Side-chain replacements in a minibinder against a mosquito SWIM-type protein

The target is a SWIM-type domain-containing protein from mosquitoes (Culicidae).

Target sequence: LESLFGRALLERAIALVYGKQPIVLYQTPDGSASLAEVPGSKFATVYKVLPTINFCACESFRGWVLQQKRQPTCKHVLATKLALVLNRIQIESIPEDKLIVLKKQLVEDSLKRRVSSGH

Starting binder sequence: QNVLELIYIFRAVKELAKDLIKSKKGKEKVGKKIMKLLEKARKVLEEIEEIEEEEDDDDEERERRIRELEEQAIDLMQQILDLMDEALA

Backbone model:
């Protein structure tokens, strides 16, 4: 893992996995759909991550991953994957309607940032 | 600028649309509209990728074509989100 992601990125992701605020996986009761929320640096901020897609709306993902292509992913995506593998993720079952709203918020945030950055 | 970002956003929109259709919140008529818009957006993104692979370096014309297609893809995805708002209301 270190050779694939680098020591600094791995350490930051591990800090999120073992941090005071848990990474939360929201899922439907049957587990067929899910979305993770990873704590941000600022109080009460979270980053939404789809476990199935390598994407995050954070500045590191846009800059280092997408634009400069110097990292394969950001710490939020990596932390989500590690938390799932290590079984250190807080699982919350929610209704399908609420999960759809969370995913829509992710998409809306991503599109709004894209338009703002393009100006 | 970066079609890869649009591709990732498109994949998220597609996943969201699939969830909506599965949940029956995307009533059959709204779901069909969403699927049509998804296919249009997919084709637009494919066209951008094809233009980026061209060896011709007439840069201003290629950049103009790409920007127009990026705007179309974003507009299509916004239309999908609007339909989801209607379905979730």
């Amino acid at each position: 893992l270190e050779s694939l992601f680098g020591r600094a990125l791995l350490e930051r992701a591990i800090a999120l996995v073992y941090g005071k605020q848990p990474i939360v996986l929201y899922q439907t009761p049957d587990g067929s759909a899910s979305l993770a929320e990873v704590p941000g640096s600022k109080f009460a901020t979270v980053y939404k991550v789809l476990p199935t897609i390598n994407f995050c709306a954070c500045e590191s993902f846009r800059g280092w991953v997408l634009q400069q292509k110097r990292q394969p992913t950001c710490k939020h995506v990596l932390a989500t994957k590690l938390a799932l593998v290590l079984n250190r993720i807080q699982i919350e079952s929610i209704p399908e309607d609420k999960l759809i709203v969370l995913k829509k918020q992710l998409v809306e945030d991503s599109l709004k940032r894209r338009v703002s950055s393009g100006h | 600028q970066n079609v890869l970002e649009l591709i990732y956003i498109f994949r998220a929109v597609k996943e969201l649309a699939k969830d909506l259709i599965k949940s029956k919140k995307g009533k059959e008529k709204v779901g069909k509209k969403i699927m049509k818009l998804l296919e249009k957006a997919r084709k637009v993104l494919e066209e951008i990728e094809e233009i980026e692979e061209e060896e011709d370096d007439d840069d201003e014309e290629r950049e103009r074509r790409i920007r127009e297609l990026e705007e179309q893809a974003i507009d299509l995805m916004q239309q999908i989100l609007d339909l989801m708002d209607e379905a979730l209301a």

All structures and outcomes here are predictions from a model, and none has been checked by experiment.

Round 1. The starting design is the first parent, and the replacement is glutamate 5 to lysine. In the binder's first helix, Glu5 forms a salt bridge with target Arg62 and rests against target Leu66. Predicted binding is reduced. Lys5 still meets Leu66 and hydrogen-bonds to the backbone of target Ser110, but this probably cannot repay the lost attraction to the arginine.

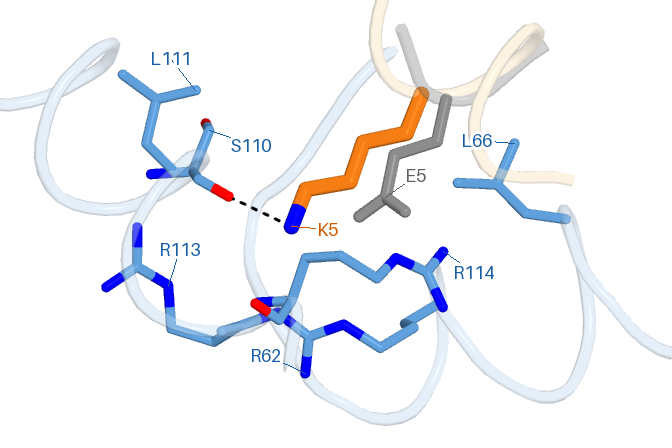
Glutamate 5 to lysine, with the old side chain gray, the new one orange, and target residues including Arg62, Leu66 and Ser110 blue. The close-ups each come from a single predicted structure, whose polar contacts are dashed; the discussion ignores those that don't recur across predictions.

Round 2. Aspartate 85 to tyrosine alters a third-helix residue that pairs with target Lys104 and lies near the similarly charged target Glu108. The modelled interaction gets much weaker. Tyr85 lies against Lys104 without a salt bridge, which suggests that the charge pair is worth more than any relief from repulsion.

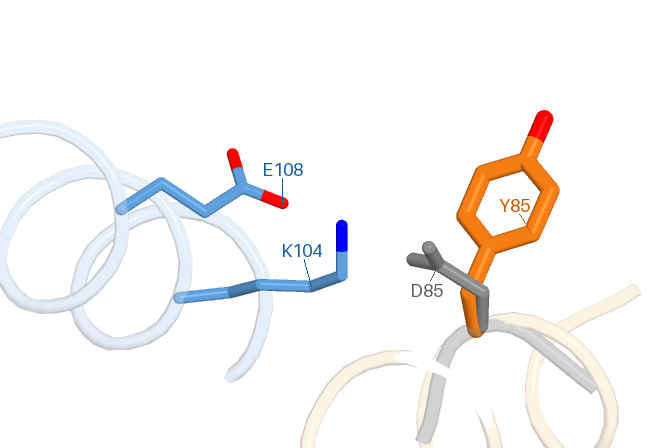
Aspartate 85 to tyrosine, with target Lys104 and Glu108.

Round 3. Leucine 4 to tyrosine and isoleucine 9 to leucine come together in the first helix. Leu4 touches target Leu66, and Ile9 touches target Ser110 and Leu111. The pair is expected to hurt. Tyr4 only grazes the target, while Leu9 exchanges Leu111 for target Phe55. Looser hydrophobic packing at either position could be responsible.

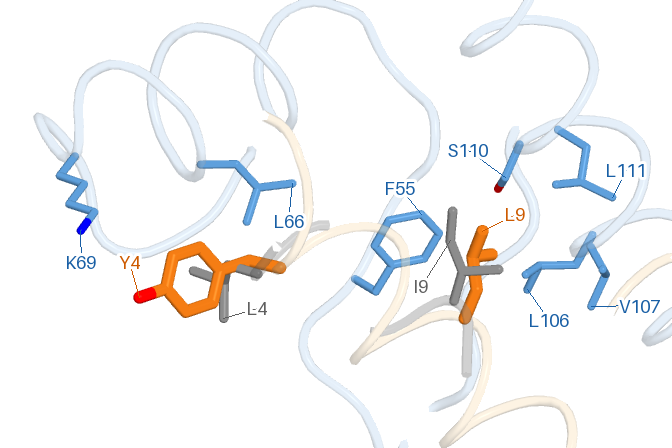
Leucine 4 to tyrosine and isoleucine 9 to leucine, with target Phe55, Leu66, Ser110 and Leu111.

Round 4. Leucine 88 to valine shortens a side chain that meets target Ile100 from the end of the third helix. The variant is inferior by the score. Val88 retains Ile100 and also reaches target Val101, while contacts elsewhere are both gained and lost, so no clear cause emerges.

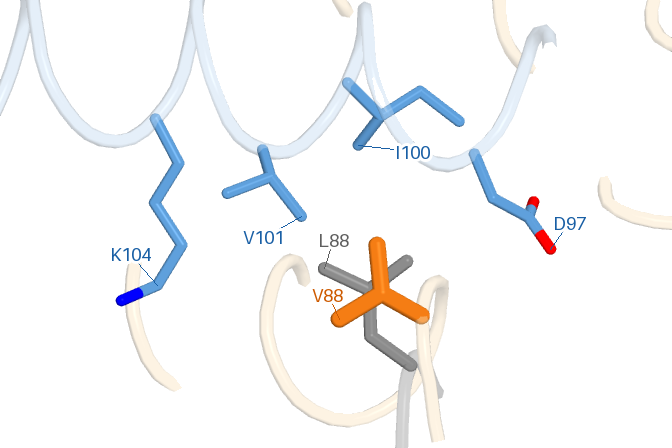
Leucine 88 to valine, with target Ile100 and Val101.

Round 5. Leucine 16 to threonine accompanies leucine 81 to lysine. From the first helix, Leu16 covers target Ile100, Lys103 and Lys104; from the third, Leu81 covers target Val107, Glu108 and Leu111. Predicted binding falls sharply. Thr16 hardly reaches the target, and Lys81 retains only Glu108. Loss of nonpolar cover over this target helix is the likely cost, though each replacement's share is unknown.

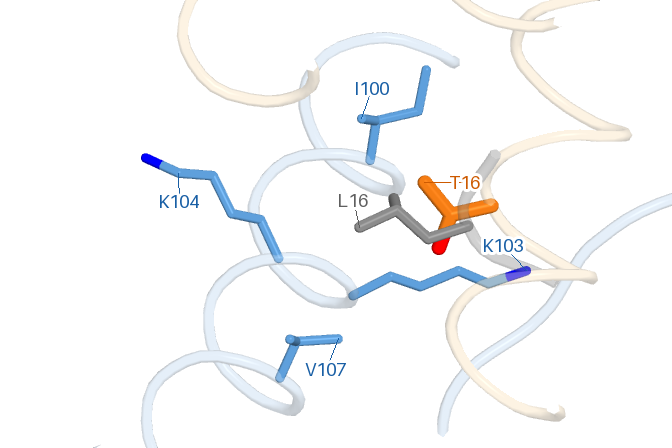
Leucine 16 to threonine, with target Ile100, Lys103 and Lys104.

Round 6. Isoleucine 9 to leucine returns, now with glutamate 15 to phenylalanine. Ile9 sits against target Ser110 and Leu111, while Glu15, in the same binder helix, hydrogen-bonds to target Thr52 and pairs with target Lys103. The modelled interaction gets weaker. Leu9 again shifts from Leu111 to target Phe55, and Phe15 trades its polar bonds for contact with target Ile53. Either exchange may be unfavorable.

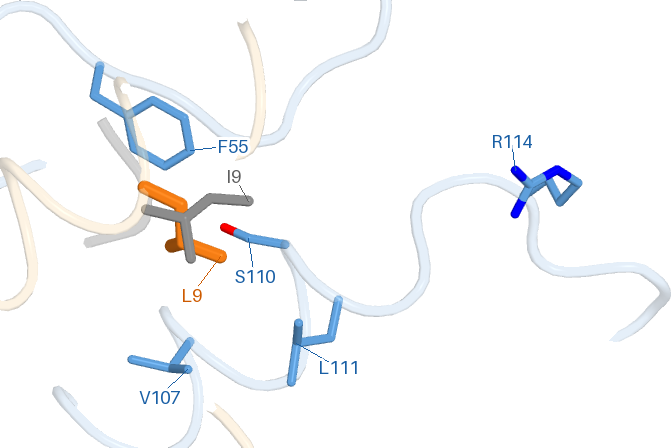
Isoleucine 9 to leucine, with target Phe55, Ser110 and Leu111.

Round 7. Leucine 16 to isoleucine moves the branch point of the side chain lying against target Ile100, Lys103 and Lys104. Predicted binding is improved, and this variant becomes the parent. Ile16 itself retains only Lys103. Elsewhere, binder Ser23 hydrogen-bonds to target Glu96, binder Lys27 pairs with target Asp97, and binder Leu88 reaches target Val101. These same gains appear in round 5, so they cannot alone explain the result. Isoleucine may offer a more suitable shape while keeping the site hydrophobic.

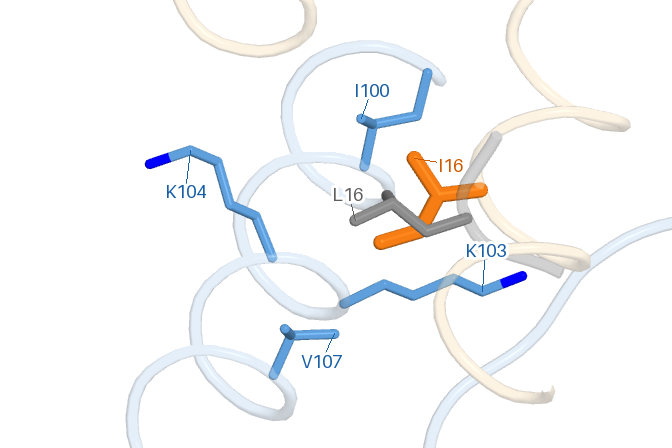
Leucine 16 to isoleucine, with target Ile100, Lys103 and Lys104.

Round 8. Alanine 12 to methionine is combined with isoleucine 16 to arginine. Ala12, in the first helix, lightly brushes target Leu50, Ile53, Leu106 and Val107, and Ile16 contacts target Lys103. This variant is far inferior by the score. The model finds no reliable arrangement for the complex, so new contacts cannot be assigned. Methionine might crowd a tight space, or arginine might be repelled by the nearby target lysines.

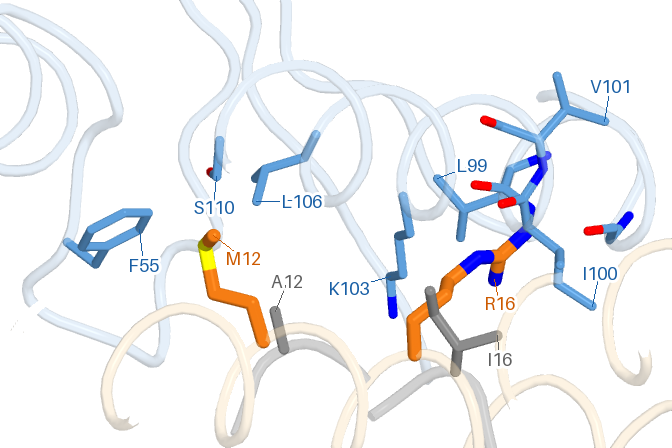
Alanine 12 to methionine and isoleucine 16 to arginine, overlaid on the parent's pose, with target Ile100, Lys103 and Leu106.

Round 9. Asparagine 2 to valine changes a loop residue that only skims target Gln67 and Arg114. The replacement is expected to hurt. Val2 remains at the fringe of Arg114, and its contacts offer little explanation for the decline.

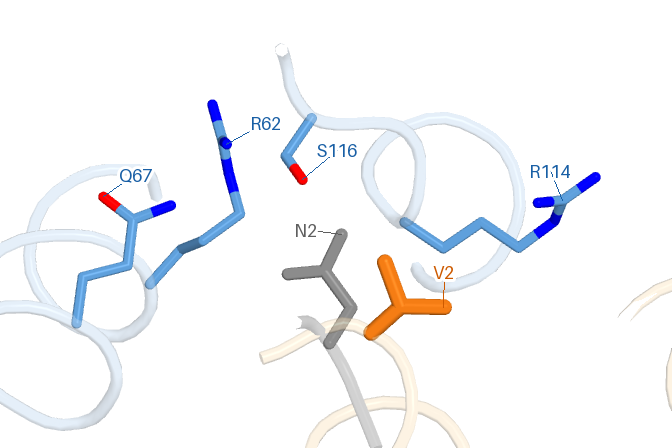
Asparagine 2 to valine, with target Gln67 and Arg114.

Round 10. Methionine 84 to tyrosine puts an aromatic ring where the third helix meets target Lys104. Predicted binding is greatly reduced. Tyr84 touches both Lys104 and target Ile100, but binder Leu20 loses Ile100, and binder Tyr8 and Glu15 lose target Asn54 and Ile53, respectively. The rigid ring may push the first helix out of position.

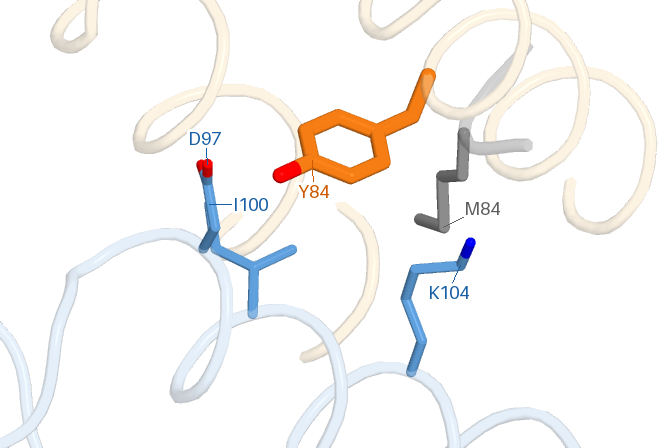
Methionine 84 to tyrosine, with target Asp97, Ile100 and Lys104.

Round 11. Isoleucine 16 to aspartate places a negative charge at the position resting on target Lys103. The modelled interaction becomes much weaker. Asp16 forms a salt bridge with that lysine and touches target Ile100, yet binder Val13 loses target Val107, and binder Glu15 loses its hydrogen bond to target Thr52. Stripping water from a carboxylate here probably costs more than the new pair returns.

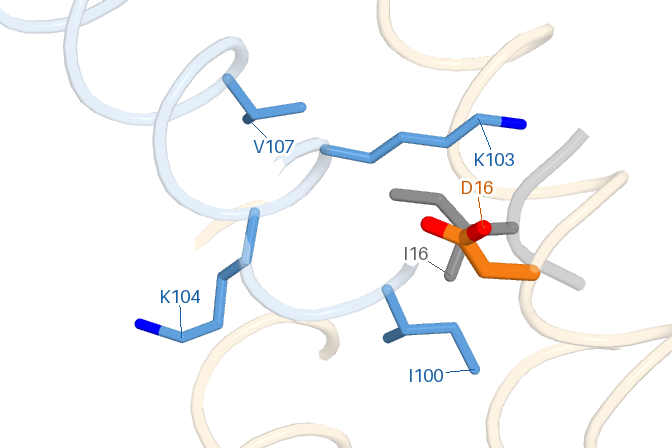
Isoleucine 16 to aspartate, with target Ile100, Lys103 and Val107.

Round 12. Glutamine 1 to serine comes with serine 23 to threonine. Gln1 has no lasting contact with the target, while Ser23, at the end of the first helix, hydrogen-bonds to target Glu96. The variant is superior by the score and becomes the parent, carrying both replacements forward. Ser1 stays free, and Thr23 leans on Glu96 in place of the hydrogen bond. Binder Tyr8, Ile16 and Lys22 gain contacts with target Phe61, Lys104 and Ser32, respectively, as some others lapse. Threonine's extra methyl group may help seat the helix, although neither replacement is tested alone.

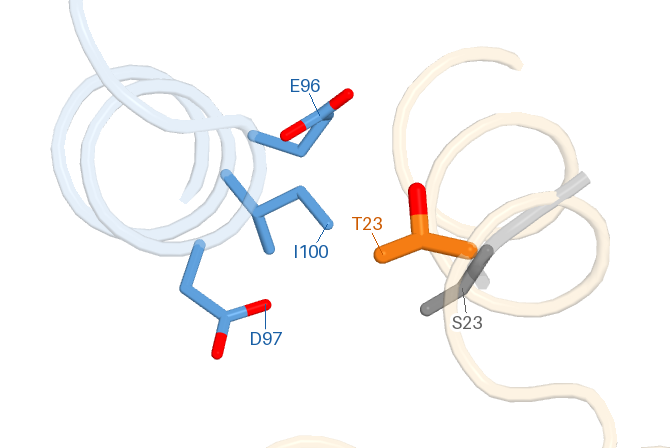
Serine 23 to threonine, with target Glu96, Asp97 and Ile100.

Round 13. Asparagine 2 to glycine removes a side chain in glancing contact with target Leu66, Gln67 and Arg114. Predicted binding is essentially unchanged, and the parent is kept. The Gly2 backbone hydrogen-bonds to Arg114, while binder Glu5 loses its salt bridge with target Arg62. The gain and loss may cancel.

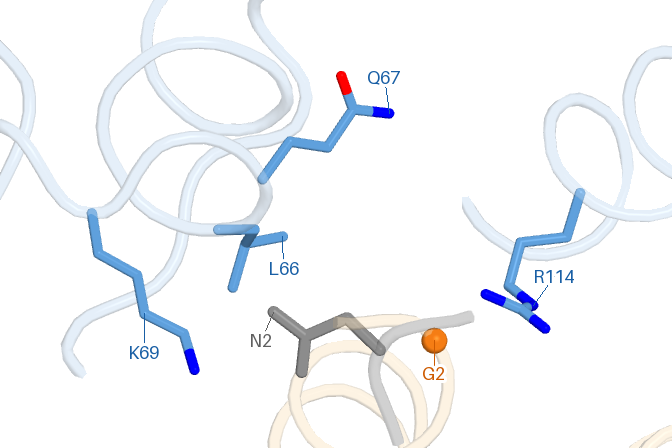
Asparagine 2 to glycine, with target Leu66, Gln67 and Arg114.

Round 14. Isoleucine 9 to valine joins aspartate 19 to asparagine in the first helix. Ile9 meets target Ser110 and Leu111; Asp19 touches target Ile100 and pairs with target Lys103. Together they are expected to hurt considerably. Val9 retains only Leu111, and Asn19 makes a hydrogen bond in place of the salt bridge. Reduced packing and the missing charge could both contribute.

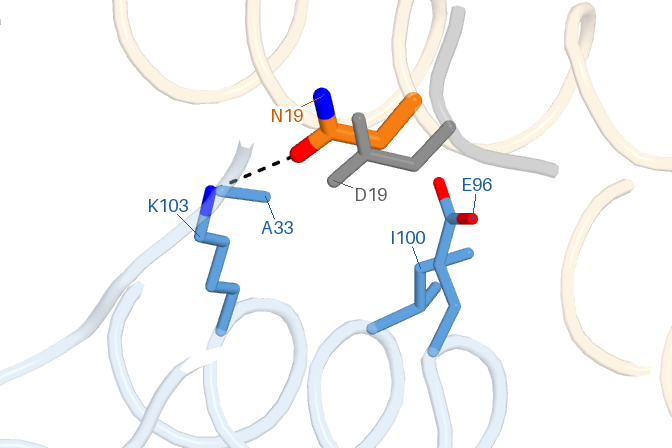
Aspartate 19 to asparagine, with target Ile100 and Lys103.

Round 15. Valine 13 to threonine and isoleucine 16 to tryptophan alter adjacent turns of the first helix. Val13 contacts target Val107, and Ile16 contacts target Lys103 and Lys104. Predicted binding drops steeply. Trp16 spreads across those target residues and Ile100, hydrogen-bonding to the latter's backbone, but Thr13 scarcely reaches Val107. Binder Ile74 and Met84 also lose target Leu111 and Lys104, respectively. The large ring may wedge the third helix away, and threonine may be too polar for its site.

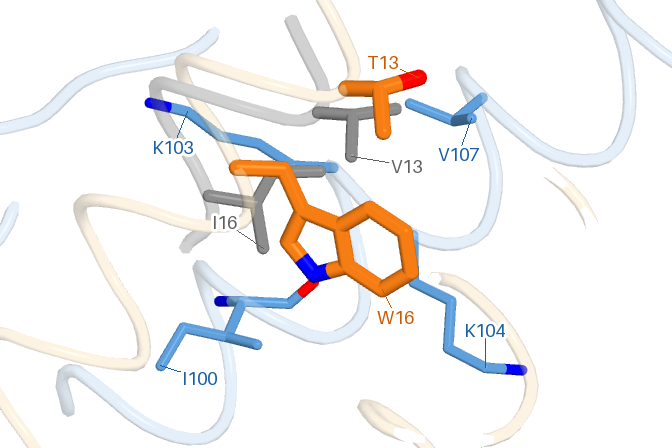
Valine 13 to threonine and isoleucine 16 to tryptophan, with target Ile100, Lys103, Lys104 and Val107.

Round 16. Leucine 6 to arginine is paired with leucine 88 to methionine. Leu6, in the first helix, lies along target Arg114, while Leu88 touches target Asp97, Ile100 and Lys104. The result is far inferior by the score. Met88 meets target Ile100 and Val101. Arg6 brings a positive charge beside Arg114, which loses its salt bridges with binder Glu5 and Glu70. Repulsion is a plausible cause, though methionine may contribute.

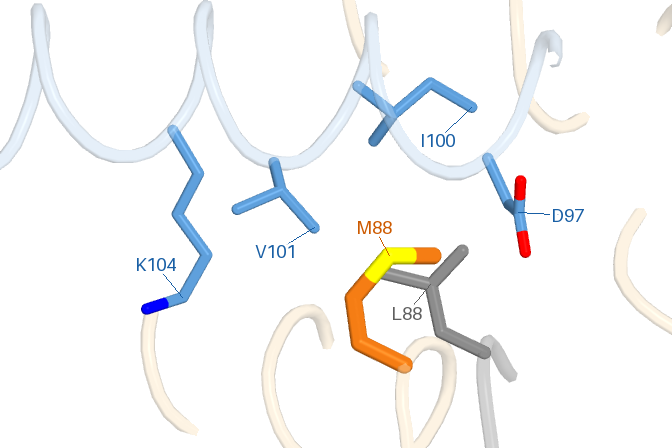
Leucine 88 to methionine, with target Asp97, Ile100, Val101 and Lys104.

Round 17. Leucine 4 to tyrosine returns alongside valine 13 to leucine. Leu4 rests on target Leu66, and Val13 on target Val107. The modelled interaction stays about as strong, and the parent remains. Tyr4 now lies against target Lys69, while Leu13 preserves the Val107 contact. Both positions seem to tolerate some extra bulk, unless opposing effects cancel.

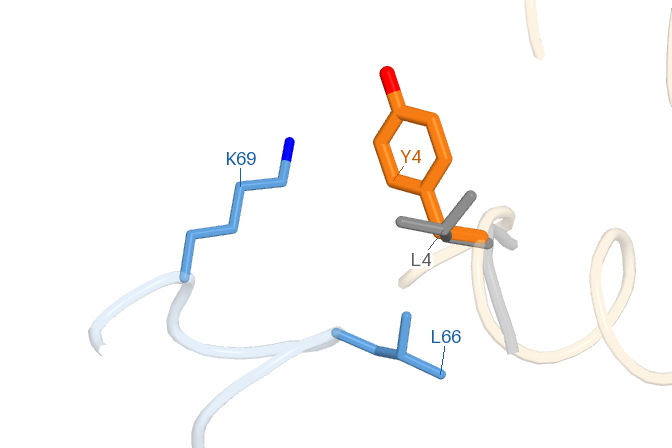
Leucine 4 to tyrosine, with target Leu66 and Lys69.

Round 18. Isoleucine 16 to aspartate is combined with aspartate 19 to tyrosine. Ile16 touches target Lys103 and Lys104, and Asp19 pairs with Lys103 while touching target Ile100. Predicted binding is much reduced. Asp16 takes over the salt bridge, and Tyr19 hydrogen-bonds to target Glu96, but binder Leu4, Tyr8 and Glu15 lose contacts. Round 11 suggests that Asp16 could account for much of the decline, leaving the tyrosine's effect uncertain.

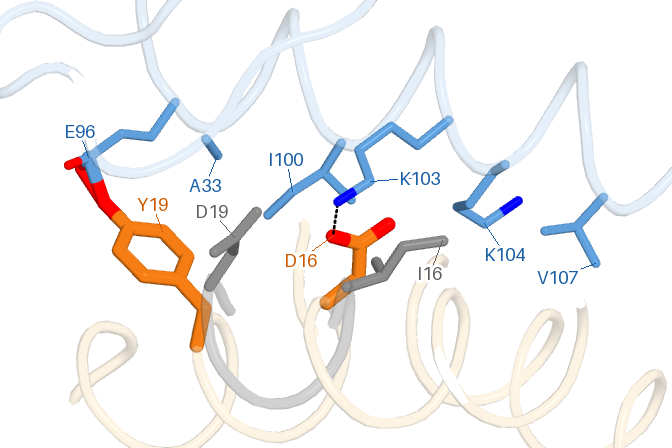
Isoleucine 16 to aspartate and aspartate 19 to tyrosine, with target Glu96, Ile100 and Lys103.

The best design is the parent from round 12, which carries glutamine 1 to serine, leucine 16 to isoleucine and serine 23 to threonine. It is far superior to the starting design by the score, and its interface is predicted with confidence.

Final binder sequence: SNVLELIYIFRAVKEIAKDLIKTKKGKEKVGKKIMKLLEKARKVLEEIEEIEEEEDDDDEERERRIRELEEQAIDLMQQILDLMDEALA

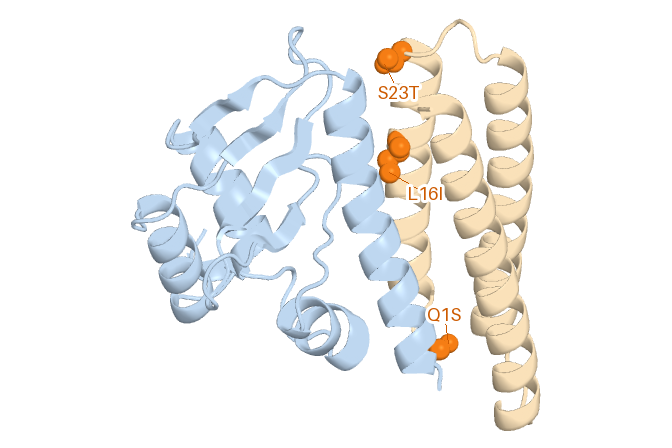
The final complex, with the target pale blue, the binder pale orange, and side chains that differ from the start as orange spheres.

The predictions favor a binder whose first and third helices present moderately sized hydrophobic side chains, bordered by complementary charges. Binder Ile9, Val13, Ile16, Ile74, Leu81, Met84 and Leu88 cover the target's helical surface around Ile100, Lys104, Val107 and Leu111, while binder Tyr8 meets target Phe55, Phe61 and Leu66. Single replacements support isoleucine over leucine or aspartate at binder position 16, methionine over tyrosine at 84, and leucine over valine at 88.

Acidic side chains are favored opposite the target's basic ones, most clearly at binder Glu5, facing target Arg62 and Arg114, and binder Asp85, facing target Lys104. Support for binder Glu15 and Asp19 beside target Lys103, and for binder Thr23 beside target Glu96, comes only from combined replacements. The predictions argue against removing those acids or placing aspartate at binder position 16 and, less directly, against great bulk at 16 or positive charge near target Arg114. An added contact is no assurance of better predicted binding, especially when the rest of the interface shifts to accommodate it.